Minibinder mutants against a Natrialbaceae PRC-barrel protein

The target is a PRC-barrel domain-containing protein from Natrialbaceae, and the sequence used here may be one domain of it.

Target sequence: MTVLASTLSNKPVMRSDGKDVGTVRNVTGNVTTGELESILVTPSNDSTFGFEQTDDGLLRIPVSLVESVDDYLMLEHRRQQNPSRQRV

Starting design, a 92-residue helical minibinder: PSFSKAAKIIEKVAERVVRENVDEDEEIIEAMIRFVTEVIVAQYAELREAGIDLSEKEVEKLAEEISKLIIKNLKKGGKKAFKIIKLFFGPN

Here is the predicted structure of the unmutated complex.
């Protein structure tokens, strides 16, 4: 993972179900090809929404989950897998 | 060439290639030029640290080839990829 931007952003990040995720700060990617990988987000609250955290406490959210980018970034609400029945 | 001269060559080539291949508004175009330039300059700096001395024509060829590759990869992400680039590399 390589941070690509030198300028911090402060746009809000929301899930499509209306939950407030945080504030976007940076983007990561491949410095050889320019391919974008993840956005780095300062969380609004204690919830990680299941995303991996960096050592600095930022959420690392794959860019594939970003549905739209306007006044705020909208994330796709990932369909939760039905829990497997432990006995089966 | 000096590092400064090479960086200017890279920027000029990146601008031309971006403007020829990306049909977006000017803010996105300018952000793309900055992004593509930074990626290529970083790669050129690595080559220079490794002792690889490129001529001005080789710098131009490197810049053109990598610019096209970056644009091709970003187009796979559609308009959202360009808007993400604008968010981080665009004007204030």
């Amino acid at each position: 993972m390589t941070v690509l931007a030198s300028t911090l952003s402060n746009k809000p990040v929301m899930r499509s179900d209306g939950k407030d995720v945080g504030t976007v700060r940076n983007v990561t990617g491949n410095v050889t090809t320019g391919e974008l990988e993840s956005i780095l987000v300062t969380p609004s609250n204690d919830s990680t929404f299941g995303f991996e955290q960096t050592d600095d406490g930022l959420l690392r959210i794959p860019v594939s989950l970003v549905e739209s980018v306007d006044d705020y970034l909208m994330l796709e609400h990932r369909r939760q897998q039905n829990p497997s029945r432990q006995r089966v | 060439p000096s590092f400064s001269k090479a960086a200017k060559i890279i920027e000029k080539v990146a601008e031309r290639v971006v403007r020829e291949n990306v049909d977006e508004d000017e803010e996105i175009i300018e952000a793309m030029i900055r992004f593509v330039t930074e990626v290529i300059v970083a790669q050129y700096a690595e080559l220079r640290e490794a002792g690889i001395d490129l001529s001005e024509k080789e710098v131009e060829k490197l810049a053109e080839e990598i610019s096209k590759l970056i644009i091709k990869n970003l187009k796979k992400g559609g308009k959202k990829a360009f808007k993400i680039i604008k968010l981080f590399f665009g004007p204030n």

The site spans target strand residues such as Val24 to Val27, the loop from Val31 to Leu36, the region from Val63 to Val69, and several residues near the N-terminus. All structures and effects described here are predictions from models, untested by experiment. Each mutant is made from the best design so far, called the template, and compared with it. Mutations are always in the binder.

The first mutant combines Ile66 to Ser with Asn73 to Leu, both in helix 3. Ile66 grazes target Thr32, while Asn73 hydrogen bonds to the backbone of target Thr33. The pair is predicted to weaken binding, and no reliable pose emerges. Leucine's side chain cannot make that hydrogen bond, a plausible cost, though the two effects cannot be separated.

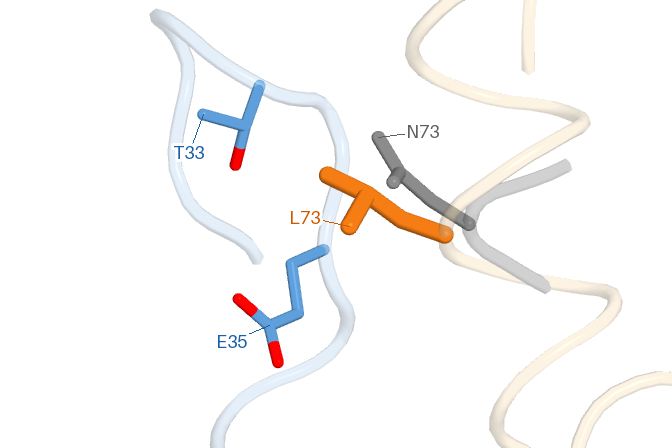
Asn73 to Leu beside target Thr33 and Glu35, with the old side chain gray, the new one orange and target residues blue. The close-ups each come from a single predicted structure, whose polar contacts are dashed; the text follows the consensus of the predictions, so the two can differ.

Lys83 to Ile changes a helix 4 residue that rests on target Val69 and forms a salt bridge with target Asp70. The mutant underperforms in silico and cannot be placed with confidence. Isoleucine branches close to the backbone, which may suit this helical position poorly.

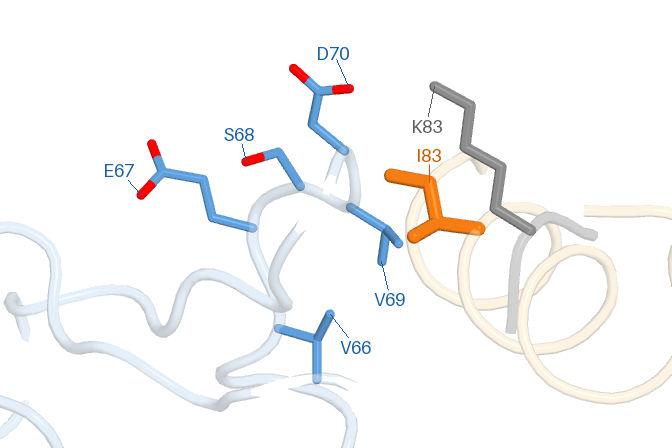
Lys83 to Ile, with target Val66 through Asp70.

Phe88 to Pro replaces a helix 4 ring that lies across target Ser9 and Val24 to Val27. The modelled interaction gets much weaker, with no dependable pose. Proline probably costs twice, removing a broad packing surface and disturbing the helical backbone.

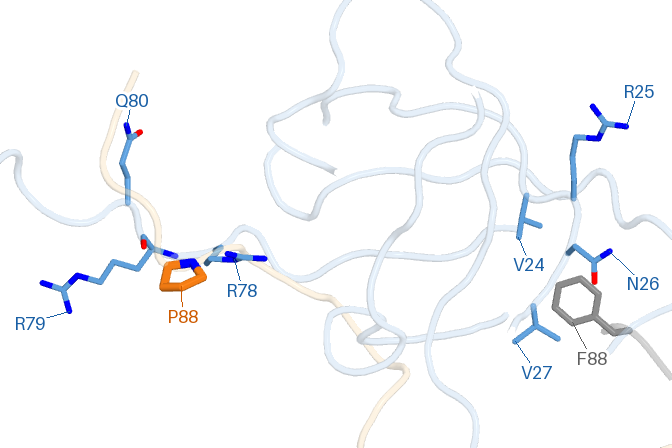
Phe88 to Pro laid onto the template's pose, with target Val24 to Val27 and Arg78 to Gln80.

In helix 2, Gln43 to Phe alters a side chain that hydrogen bonds to the backbone of target Val31. This is predicted to be harmful. The new contacts are uncertain, but a phenyl ring has no polar group to offer that backbone, which may explain the loss.

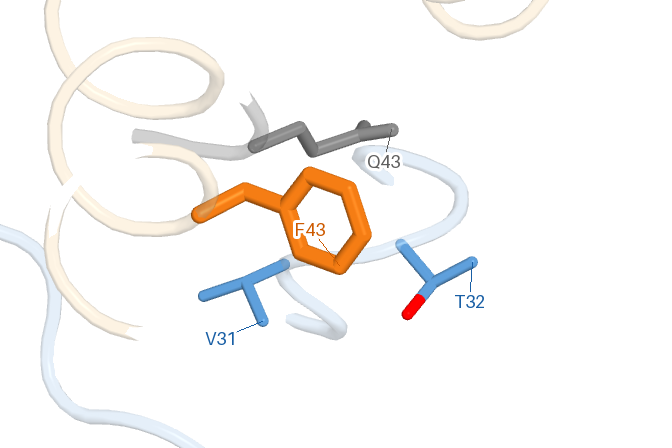
Gln43 to Phe near target Val31 and Thr32.

Phe88 to Val puts a small hydrophobic residue where the ring meets target Ser9 and the Val24 to Val27 strand. It is predicted to impair binding, and the pose is unresolved. Valine is likely too short to cover this patch.

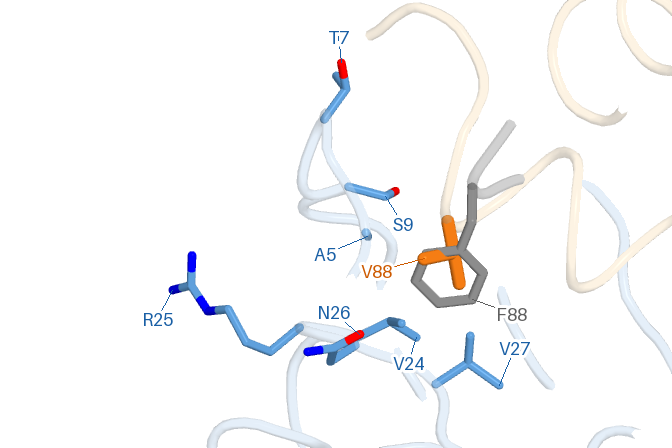
Phe88 to Val, with target Ala5, Ser9 and Val24 to Val27.

Lys83 to Gln removes the charge from the residue touching target Val69 and Asp70. The mutation is predicted to be harmless but brings no gain, so lysine stays. Glutamine keeps the Val69 contact without the salt bridge, suggesting that the charge pair contributes little.

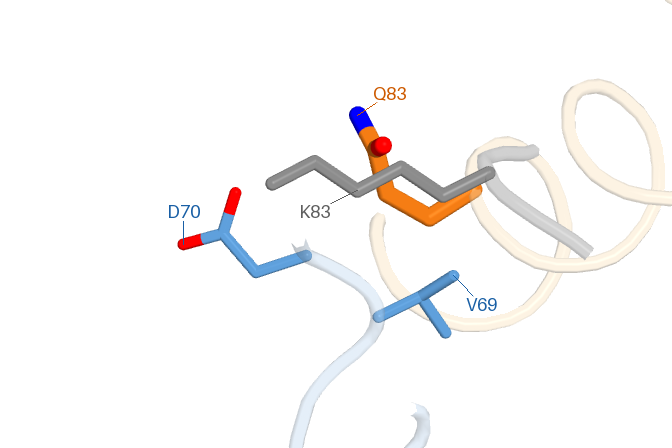
Lys83 to Gln beside target Val69 and Asp70.

Phe88 to Leu offers a longer aliphatic side chain than valine to the same patch, target Ser9 and Val24 to Val27. The modelled interaction weakens, and no trustworthy pose is found. Hydrophobicity alone seems insufficient without the ring's size and flatness.

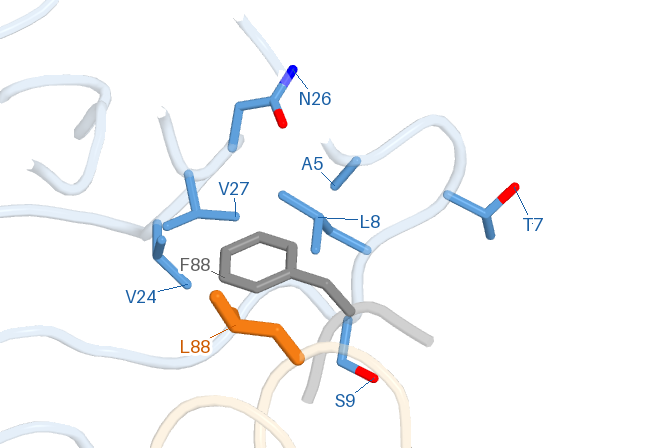
Phe88 to Leu among target Ala5, Ser9, Val24, Asn26 and Val27.

Gly77 to Gln adds a side chain at a helix 3 position with no consistent target contact. The mutant outperforms the template by a wide margin in silico and takes its place. Gln77 lies against target Glu35 and Leu36 and hydrogen bonds to the Leu36 backbone. It probably helps by reaching a part of the loop that glycine cannot, and may also steady the helix.

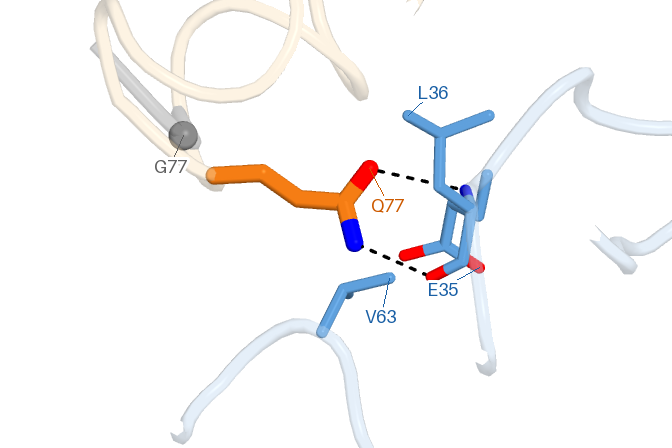
Gly77 to Gln, with target Glu35, Leu36 and Val63.

Lys83 to Leu and Leu87 to Arg come together in helix 4. In this template, Lys83 touches target Val69, and Leu87 touches target Ser9, Lys11 and Leu73. The combination is predicted to weaken binding greatly. Leu83 retains the Val69 contact. Arg87 hydrogen bonds to the backbone of target Asp70 but brings its positive charge close to target Lys11, and binder Phe88 loses target Ala5 and Ser9. Repulsion and disturbed packing may outweigh the contacts gained along helix 2, although neither mutation is tested alone.

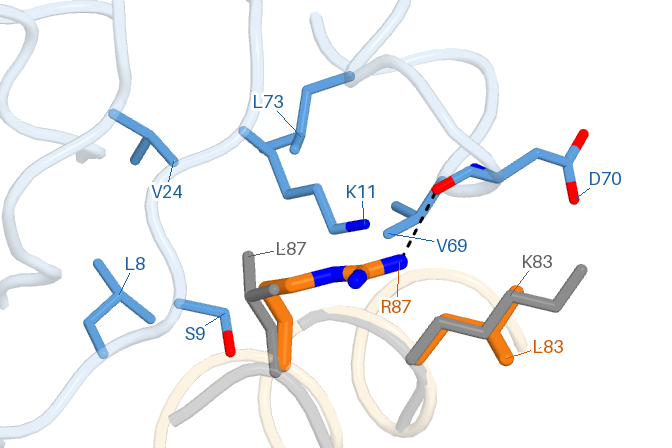
Leu87 to Arg and Lys83 to Leu, with target Ser9, Lys11, Val69, Asp70 and Leu73.

Ile66 to Asn makes a helix 3 position polar where isoleucine now has no steady hold on the target. It is predicted to improve binding and joins Gln77 in the template. Asn66 only brushes target Thr32. Elsewhere, binder Phe35 trades target Gly34 for Leu36, and binder Val39 gains target Val31. The benefit may be indirect, since the asparagine's own contact hardly explains it.

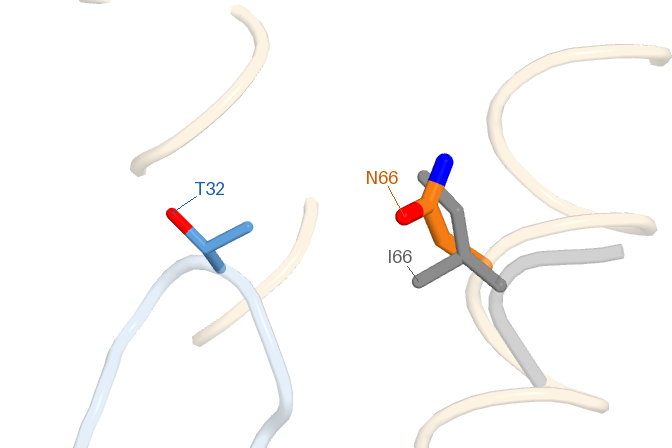
Ile66 to Asn near target Thr32.

Leu69 to Phe enlarges a helix 3 residue that lightly touches target Thr32 and Thr33. The modelled interaction is about as strong as before, and the template is kept. The ring settles against Thr33, but extra bulk here apparently adds little.

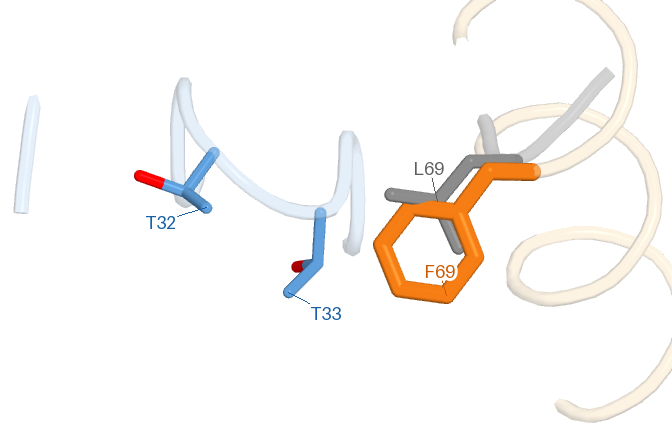
Leu69 to Phe beside target Thr32 and Thr33.

Phe88 to Leu is now made in the updated template, where the ring covers target Ala5, Ser9 and Arg25 to Val27. It is predicted to be very harmful. Leucine reaches only target Val24 and Val27, and binder Leu87 loses target Ser9. The smaller footprint supports the idea that this patch needs a broad aromatic face.

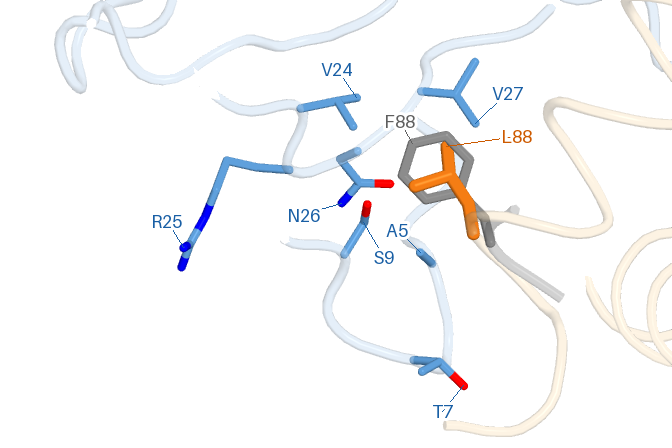
Phe88 to Leu, with target Ala5, Thr7, Ser9 and Val24 to Val27.

Ile84 to His changes a helix 4 residue nestled among target Leu36, Val63 and Val66. The mutant underperforms severely in silico. Histidine keeps Val63 and hydrogen bonds to the Val66 backbone, but the pose shifts. Although binder Lys80 gains a salt bridge with target Glu67, binder Gln77 loses its hydrogen bond to target Leu36. A polar ring probably fits this hydrophobic cluster badly, unsettling helix 3 against the target loop.

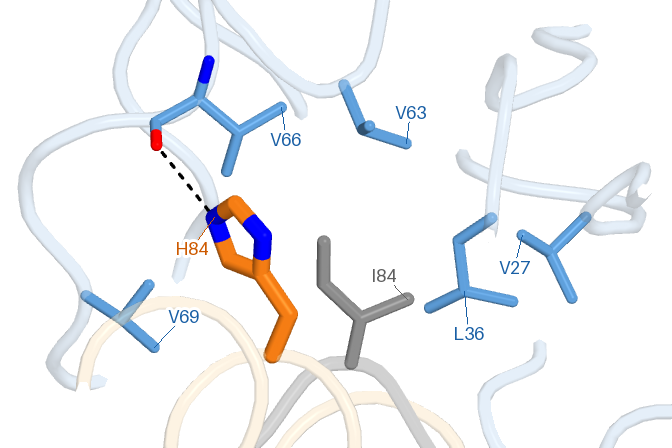
Ile84 to His among target Val27, Leu36, Val63, Val66 and Val69.

Lys83 to Met puts a flexible, uncharged chain where lysine leans on target Val69. Predicted binding is essentially unchanged, and the mutation is not retained. Methionine makes the same contact, so an unbranched chain of similar reach appears sufficient.

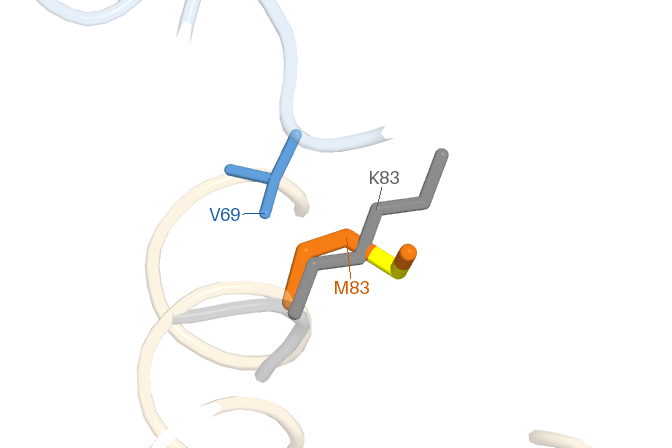
Lys83 to Met next to target Val69.

Val39 to Ile adds a carbon to a helix 2 residue in contact with target Val31. In silico the mutant is level with the template, which stays. Ile39 meets target Leu4 instead, seemingly an even exchange of hydrophobic contacts.

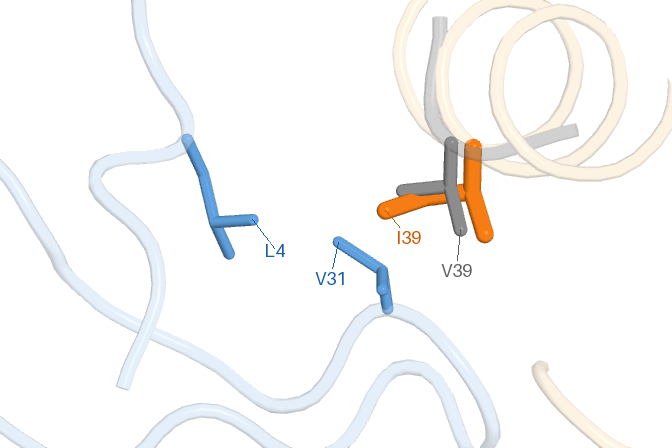
Val39 to Ile, with target Leu4 and Val31.

Glu46 to Leu removes a helix 2 charge that has no persistent partner on the target. The change is predicted to be neutral and is not carried forward. Leucine just skims target Val31, probably too lightly to matter.

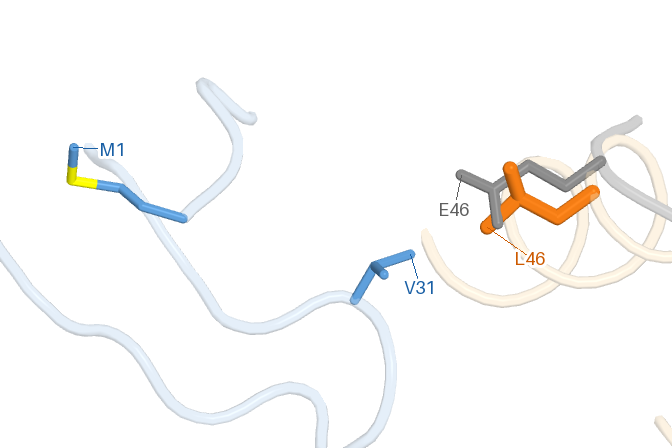
Glu46 to Leu near target Met1 and Val31.

Asn73 to Leu is paired here with Ala81 to Ser in helix 4. Asn73 hydrogen bonds to the backbone of target Thr33 and contacts target Glu35, while Ala81 grazes target Leu36. The modelled interaction becomes far weaker. Leu73 rests against Thr33 and Glu35 without the hydrogen bond, Ser81 still only grazes Leu36, and nearby packing on the target loop rearranges. The lost bond is a likely cause, as both mutants containing Leu73 underperform, but neither isolates it.

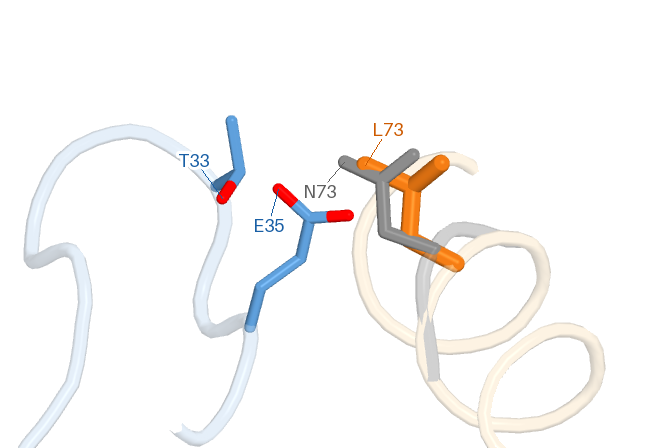
Asn73 to Leu, with target Thr33 and Glu35.

Phe35 to Tyr in helix 2 is combined with Leu87 to His in helix 4. Phe35 contacts target Leu4 and Leu36, and Leu87 contacts target Ser9, Lys11 and Leu73. Together they are predicted to strengthen binding, and both enter the template. Tyr35 lies against target Gly34 and Leu36 and hydrogen bonds to the Gly34 backbone. His87 stays against Ser9 and Lys11 and adds a hydrogen bond to Ser9. Binder Leu74 loses target Leu36. Each new residue gains a polar partner while keeping some packing, so either or both could account for the improvement.

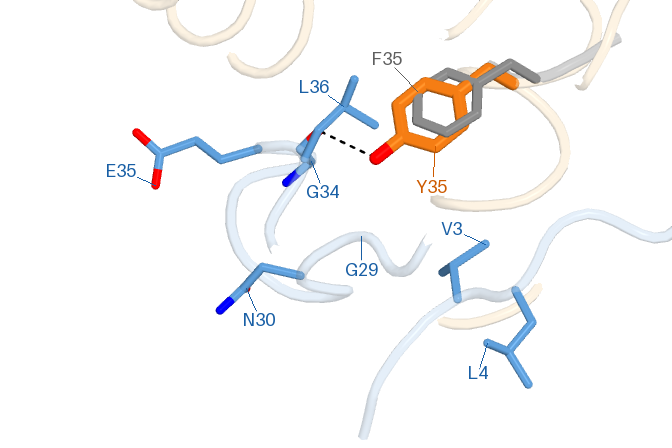
Phe35 to Tyr among target Val3, Leu4, Gly29, Asn30 and Gly34 to Leu36.

The best design of the series carries Phe35 to Tyr, Ile66 to Asn, Gly77 to Gln and Leu87 to His. It far outperforms the starting design in silico, and its interface is predicted with confidence.

Final sequence: PSFSKAAKIIEKVAERVVRENVDEDEEIIEAMIRYVTEVIVAQYAELREAGIDLSEKEVEKLAEENSKLIIKNLKKQGKKAFKIIKHFFGPN

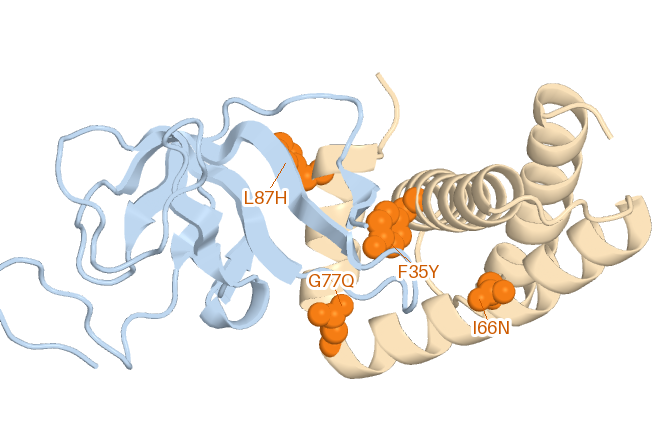
The whole final complex, with the target pale blue, the binder pale orange and side chains that differ from the start as orange spheres.

The predictions favor a binder that combines hydrophobic anchors with hydrogen bonds to the target's backbone. On helix 4, they prefer a broad aromatic ring at position 88 over target Val24 to Val27, and a nonpolar side chain at 84 against target Leu36, Val63 and Val66. Along the target loop, they favor side chains that can both pack and hydrogen bond: binder Gln43, Asn73, Tyr35 and Gln77 reach the backbone of target Val31, Thr33, Gly34 and Leu36, respectively. Gln77 gives the clearest gain from a single mutation. Asn66 is also favored, for unclear reasons, while Tyr35 and His87 are supported only as a pair. Binder Lys80 bonds to the backbone of target Val63, Ser64 and Val66, but is never varied.

The models argue against shrinking binder Phe88, putting histidine at 84, or exchanging the backbone-binding amides for hydrophobic groups. They may also disfavor a positive charge at 87, beside target Lys11. Binder position 83 accepts lysine, glutamine or methionine but fares worse with isoleucine, and the hydrophobic replacements tried at 39, 46 and 69 bring no predicted benefit.